Binder design against a Chlamydiota anti-sigma factor antagonist

The target is an anti-sigma factor antagonist from Chlamydiota: MGVGLRIELEEVEQRVILRIDGRIDAASAPILDRKINSLIDEQHTHLILDFTRTDYLSSAGMRVLLSAIKKLKPQKGGVVLFGASEEVLEVIRMAGFDKIFRIYSSEKEALQHQSPSK

The starting minibinder is: NEEELLEEISEEIEDALIDHVDEIIDEFYEIRRRAKENGEDDEAVRLRAMELYEENRGKKEELIEMWLEANEKQ

A model of the two together, with the target as the first chain:
């Protein structure tokens, strides 16, 4: 593996969670992008991203998130993140994307703010 | 058609925003890297990061508002 990103899908309480492990940088961002678009194509309009094991978020990764939000807005959907480290949160705030990204501290909170898949 | 034009405008705003943010993020990670090398505490890093944030606040906020407007009202 030349890329340090793994993404696993898990259903919790009828929500689909993308469990992200590793760095989201220019090399790995396409992996996340492809997974998200696959879910959107399968009519998942409410996505939850688990950042608990994400230790780096680049501008390329942020672009993937913006694109997903843009694609889901007309469908009344959205993207929710949870569990981001303080360093990743600082990066998001530095970019000003705390105004755009819906971010929660825990999985429980994220589940309360996203509609079930079904 | 209008849908194609709106998408092009959204992409141009997004490109400009991502280009600007890329510069900020690179600087931020460099600040943290140097702090680690110099044994600086978290407060010193926070203060330098705050300066970086304030230096870029105007343009960043402008681009973010443009992006939000282009995409929230669709």
């Amino acid at each position: 593996m030349g890329v340090g990103l793994r993404i696993e899908l898990e259903e919790v309480e009828q929500r689909v969670i993308l469990r992200i492990d590793g760095r989201i940088d220019a090399a790995s961002a396409p992996i996340l992008d492809r997974k998200i678009n696959s879910l959107i194509d399968e009519q998942h309009t409410h996505l939850i991203l688990d950042f608990t094991r994400t230790d780096y978020l680049s501008s390329a990764g942020m672009r993937v998130l913006l694109s997903a939000i843009k694609k889901l807005k007309p469908q009344k959907g959205g993207v929710v993140l949870f569990g981001a480290s303080e360093e990743v949160l600082e990066v998001i705030r530095m970019a000003g994307f705390d105004k755009i990204f819906r971010i929660y501290s825990s999985e429980k909170e994220a589940l309360q703010h996203q509609s079930p898949s079904k | 058609n209008e849908e194609e034009l709106l998408e092009e405008i959204s992409e141009e705003i997004e490109d400009a925003l991502i280009d600007h943010v890329d510069e900020i993020i690179d600087e931020f990670y460099e600040i943290r890297r140097r702090a680690k090398e110099n044994g600086e505490d978290d407060e010193a890093v926070r203060l330098r990061a705050m300066e970086l944030y304030e230096e870029n606040r105007g343009k960043k906020e402008e681009l973010i508002e443009m992006w939000l407007e282009a995409n929230e009202k669709q």

All structures and outcomes here come from modeling, so every statement about binding is a prediction, not a measurement.

1. In the binder's second helix, L52 rests against target M94 and N71 against target K70. What does L52I+N71Q do? Predicted affinity holds steady, and the starting sequence remains the best design so far. I52 still meets M94, while the longer Q71 reaches target K73 as well as K70. Both edits preserve side-chain character, which may explain the tolerance.

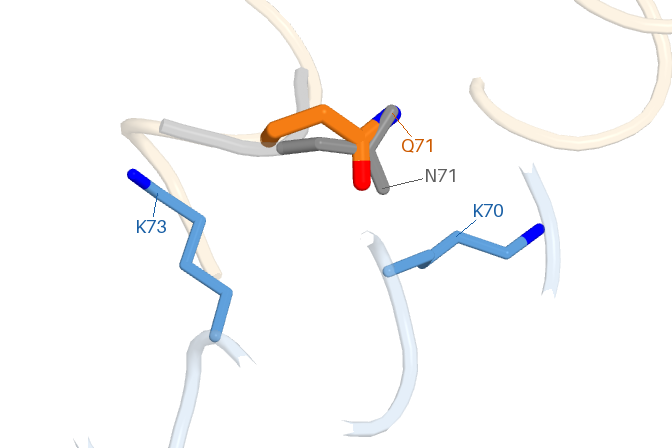
N71Q beside target K70 and K73, with the old side chain gray, the new one orange and target residues blue. Throughout, dashed lines are the polar contacts of just the one model drawn; a bond that most other predictions lack is treated as absent in the text.

2. Y29, in the first helix, touches target Y56, E87 and V91 and hydrogen-bonds to the L57 backbone; I64, in the second, contacts target G96, F97 and I100. How does Y29H+I64R fare? Predicted affinity falls, and the variant is dropped. H29 keeps only Y56. R64 hydrogen-bonds to the G96 backbone and retains I100, but leaves F97 and brings positive charge near target K99. Either lost packing or repulsion could be responsible.

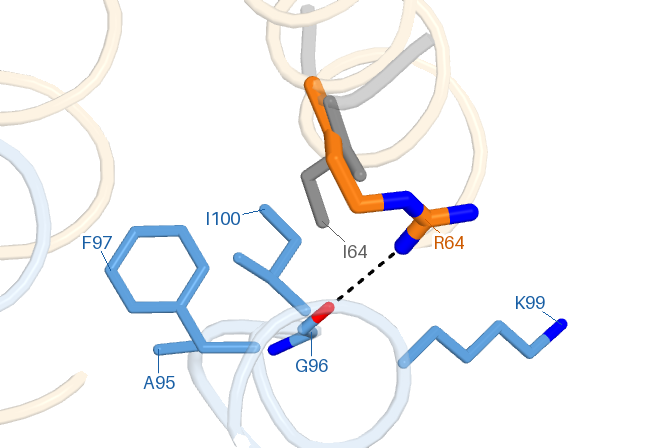
I64R with target A95, G96, F97, K99 and I100.

3. On the first helix, E11 forms a salt bridge with target K70, and V21 lies against target A95 and F97. Does E11K+V21I matter? By the model, hardly, so neither edit is kept. K11 gives up the bridge and sits near the like-charged target R63, while I21 adds target S59. The bridge may be dispensable, or the extra packing may offset its loss.

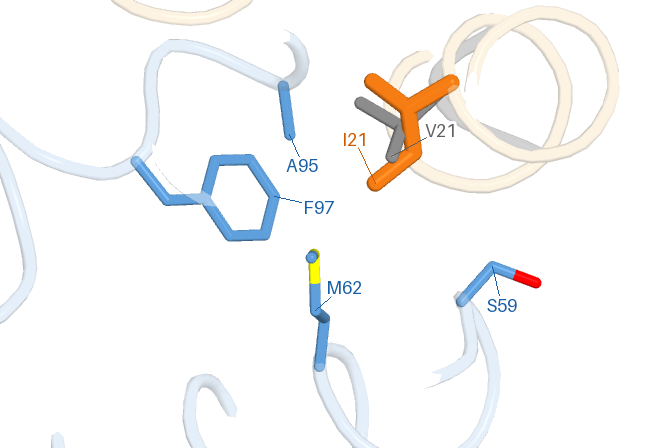
V21I with target S59, M62, A95 and F97.

4. Q74, the binder's last residue, has no steady target contact. What comes of Q74L? Predicted affinity is essentially unchanged, and the edit is set aside. L74 touches target K70, but a contact from a probably mobile chain end may be worth little.

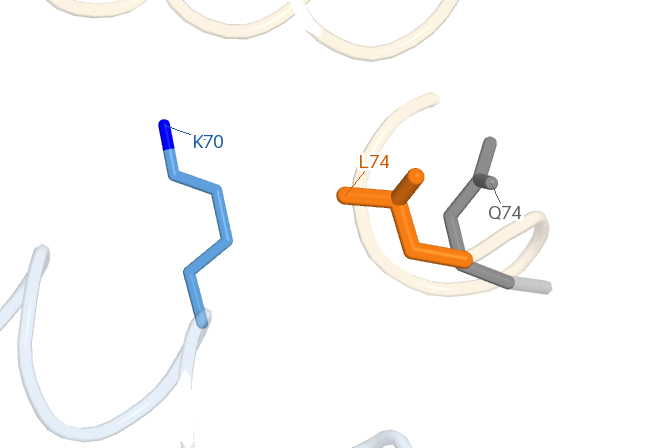
Q74L beside target K70.

5. V21 contacts target A95 and F97, whereas E65, in the second helix, has no regular partner on the target. What about V21L+E65I? The variant is about as likely to bind, by the model, and is not kept. L21 trades F97 for target S59, and I65 stays clear of the target. Nearby contacts come and go, suggesting that the interface adjusts to a slightly larger aliphatic residue.

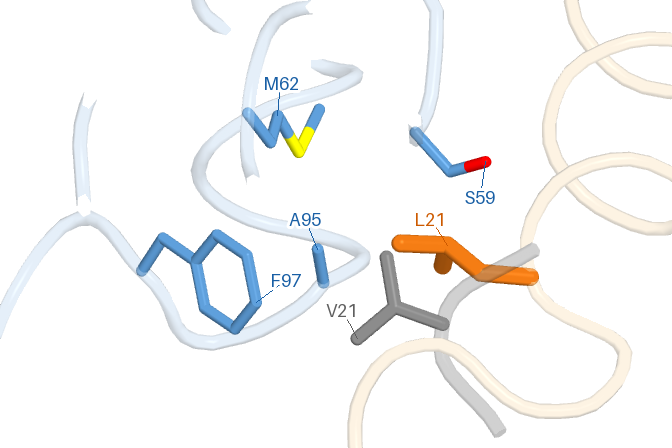
V21L with target S59, M62, A95 and F97.

6. L17 and V21, a turn apart in the first helix, both touch target F97, and V21 also meets A95. What follows from L17I+V21P? Predicted affinity falls sharply, and the pair is discarded. The model finds no reliable bound arrangement, so there are no new contacts to interpret. Proline lacks the backbone NH that a helix needs and is the likelier culprit, though L17I is not tested alone.

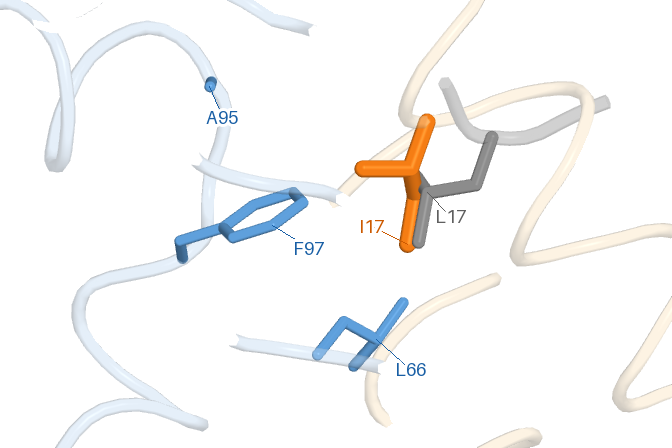
L17I with target L66, A95 and F97.

7. Y29 engages target Y56, L57, E87 and V91. K60, in the second helix, touches target M94, A95 and G96 and hydrogen-bonds to the M94 backbone. How does Y29H+K60R compare? Predicted affinity rises, making this the best design so far. H29 retains only Y56, and R60 only A95 and G96, so the contacts do not explain the gain. Since Y29H also appears in variant 2, the comparison hints that R60 helps, R64 hurts, or both.

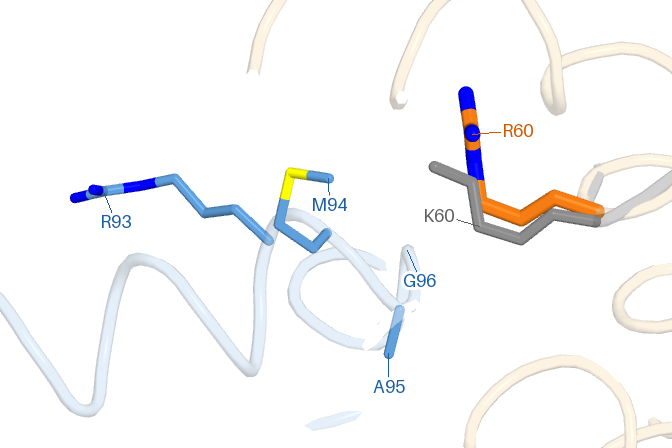
K60R with target R93, M94, A95 and G96.

8. F28, in the first helix, leans on target E90 and M94, and N71 on target K70. What is the effect of F28R+N71P? The model rates this variant less likely to bind, and it is dropped. R28 forms salt bridges with target E87 and E90 but leaves M94, and P71 loses its contact. Exposed ion pairs may not repay the lost aromatic packing, or proline may disturb the end of the second helix.

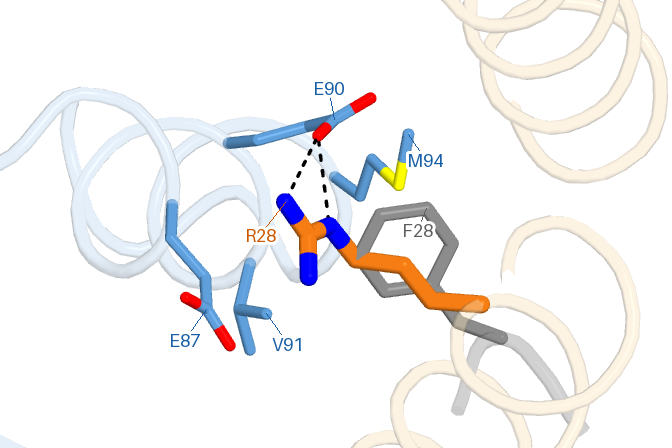
F28R with target E87, E90, V91 and M94.

9. Midway along the first helix, I18 touches target R63 and F97, and D22 hydrogen-bonds to target S59. What happens with I18W+D22Y? Predicted affinity drops steeply, so neither edit survives. W18 adds target M62 and L66, while Y22 still touches S59 but hydrogen-bonds to R63 instead. Despite the added contacts, these bulky rings may crowd a closely fitted surface.

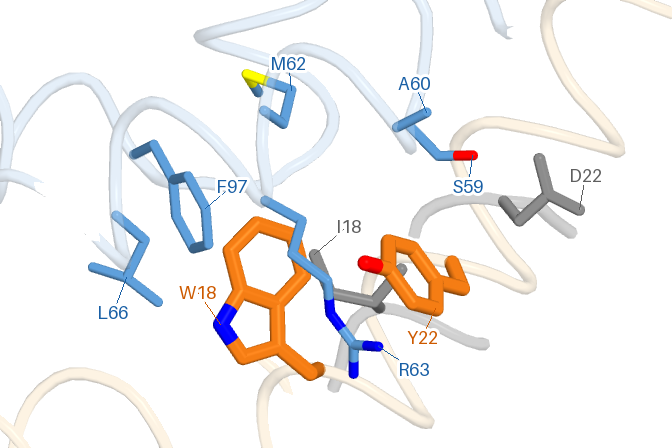
I18W and D22Y with target S59, A60, M62, R63, L66 and F97.

10. F28 still lies against target E90 and M94. Does F28Y make a difference? Predicted affinity stays level, and phenylalanine remains. Y28 keeps both partners and adds target V91, while binder R32 loses its salt bridge to E90. The retained ring probably does much the same job.

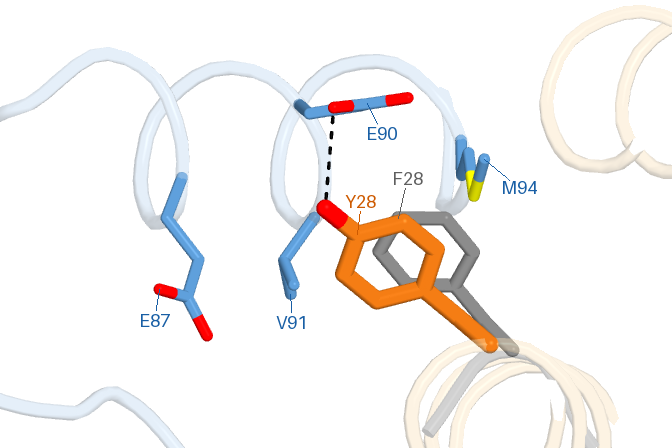
F28Y with target E87, E90, V91 and M94.

11. H20, in the first helix, makes no lasting target contact. What does H20W bring? Predicted affinity rises, and this variant becomes the best design so far. W20 reaches target A95, and binder R60 now hydrogen-bonds to the target's M94 backbone. The large indole plausibly extends the nonpolar interface from its edge, where there is room.

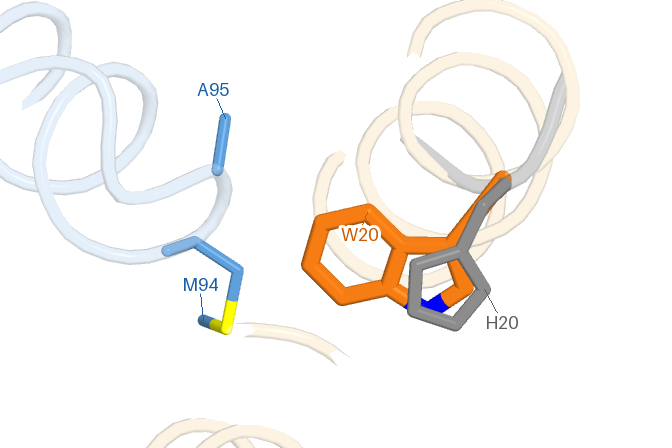
H20W beside target M94 and A95.

12. Y53, in the second helix, sits against target M94. How does Y53F turn out? The variant is far less likely to bind, by the model, and tyrosine stays. F53 still touches M94, but binder R60 loses its hydrogen bond to that residue's backbone, and binder I18 loses target L66. The hydroxyl may help organize its surroundings, although the contacts show no direct role for it.

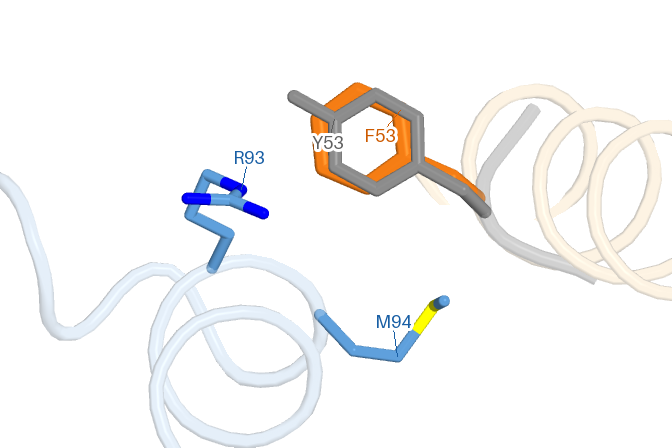
Y53F beside target R93 and M94.

13. E14, in the first helix, forms salt bridges with target R63 and K70 and touches L66; W67, in the second, covers target L66, K70 and I100. What does E14I+W67F yield? A large fall in predicted affinity rules the pair out. I14 keeps its neighbors but cannot pair with their charges, and the smaller F67 exchanges K70 for target I69. Either change could be costly, and farther away binder H29 loses target Y56.

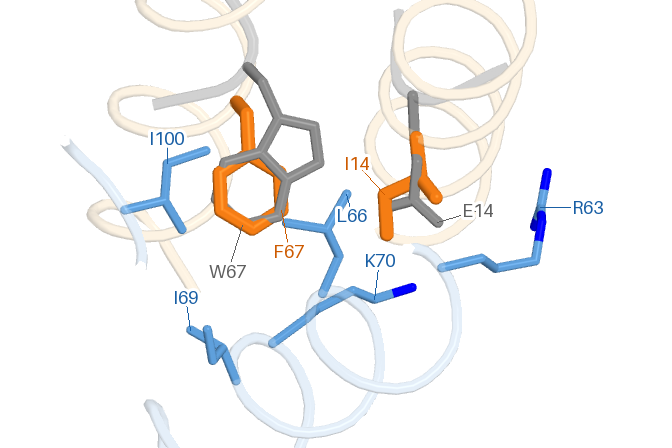
E14I and W67F with target R63, L66, I69, K70 and I100.

14. D22 hydrogen-bonds to target S59. What if D22N removes its charge? Predicted affinity scarcely moves, so aspartate stays. N22 hydrogen-bonds to target R63, binder D26 takes over at S59, and binder E14 and D15 lose their bridges to R63. This polar network seems able to rearrange at little cost.

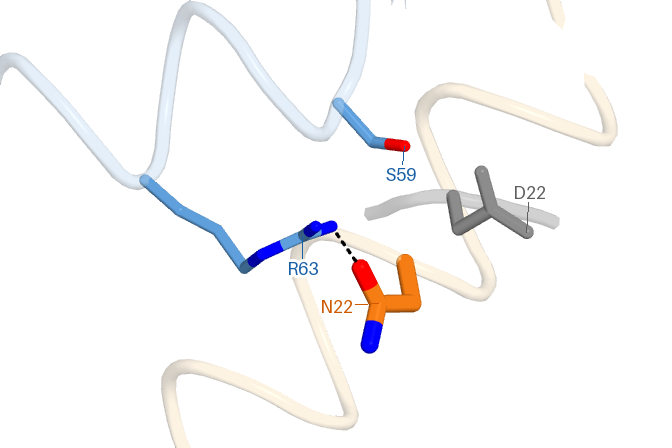
D22N beside target S59 and R63.

15. A49, in the second helix, only grazes target M94, and the terminal Q74 has no stable contact. Where does A49I+Q74L lead? Predicted affinity rises, giving a new best design so far. I49 just brushes target E90 and M94, L74 makes no steady contact, and binder F28 shifts from M94 toward target E87. Q74L alone changed little in an earlier background, which points tentatively to A49I, perhaps acting through the packing of its neighbors.

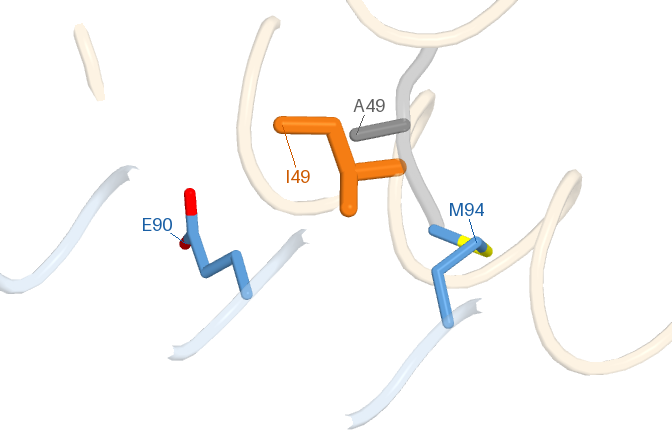
A49I beside target E90 and M94.

16. In the first helix, L17 touches target F97, while E23 has no steady target partner. How does L17F+E23D do? The model finds it about equally likely to bind, and it is not adopted. F17 spreads across target L66, F97 and I100, and D23 remains unengaged. Target R63 swaps its bridges with binder E14 and D15 for one with D22, so gains and losses may cancel.

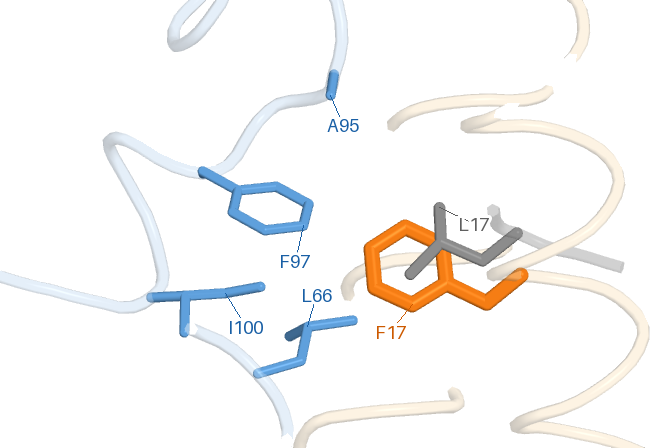
L17F with target L66, A95, F97 and I100.

The best design overall is variant 15, which carries H20W+Y29H+A49I+K60R+Q74L and is predicted to bind far better than the starting design: NEEELLEEISEEIEDALIDWVDEIIDEFHEIRRRAKENGEDDEAVRLRIMELYEENRGKREELIEMWLEANEKL

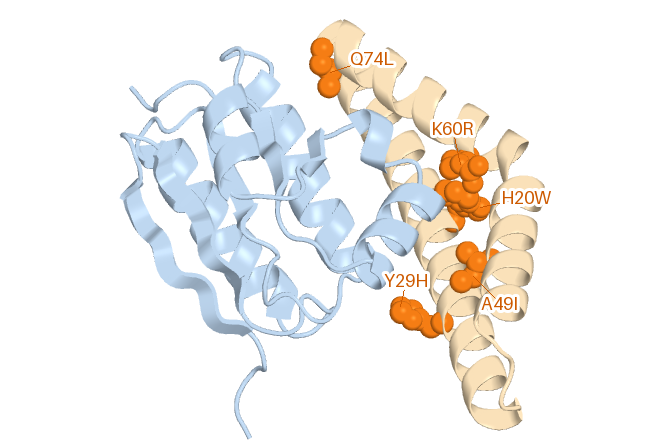
The final complex, with the target pale blue, the binder pale orange and the side chains that differ from the start as orange spheres.

The predictions favor a binder that covers the target's nonpolar surface around M62, L66, V91, M94, A95, F97 and I100. Binder L17, I18, V21, I24, I25, L52, I64 and W67 supply much of that cover, with some latitude at 17, 21 and 52. Phenylalanine or tyrosine suits position 28. The clearest single-edit preferences are tryptophan at 20, beside target A95, and tyrosine over phenylalanine at 53, beside target M94. Arginine at 60 and isoleucine at 49 belong to favored pairs, so their separate worth is less certain.

Around this core, binder E14 and D15 face target R63, E14 also pairs with target K70, D22 hydrogen-bonds to target S59, and R32 meets target E87 and E90. Several of these polar links appear exchangeable. On the evidence of paired edits, the predictions disfavor proline in the helices, large rings at both 18 and 22, arginine at 28 or at 64 near target K99, and losing E14 and W67 together. Extra contacts alone do not reliably raise predicted affinity.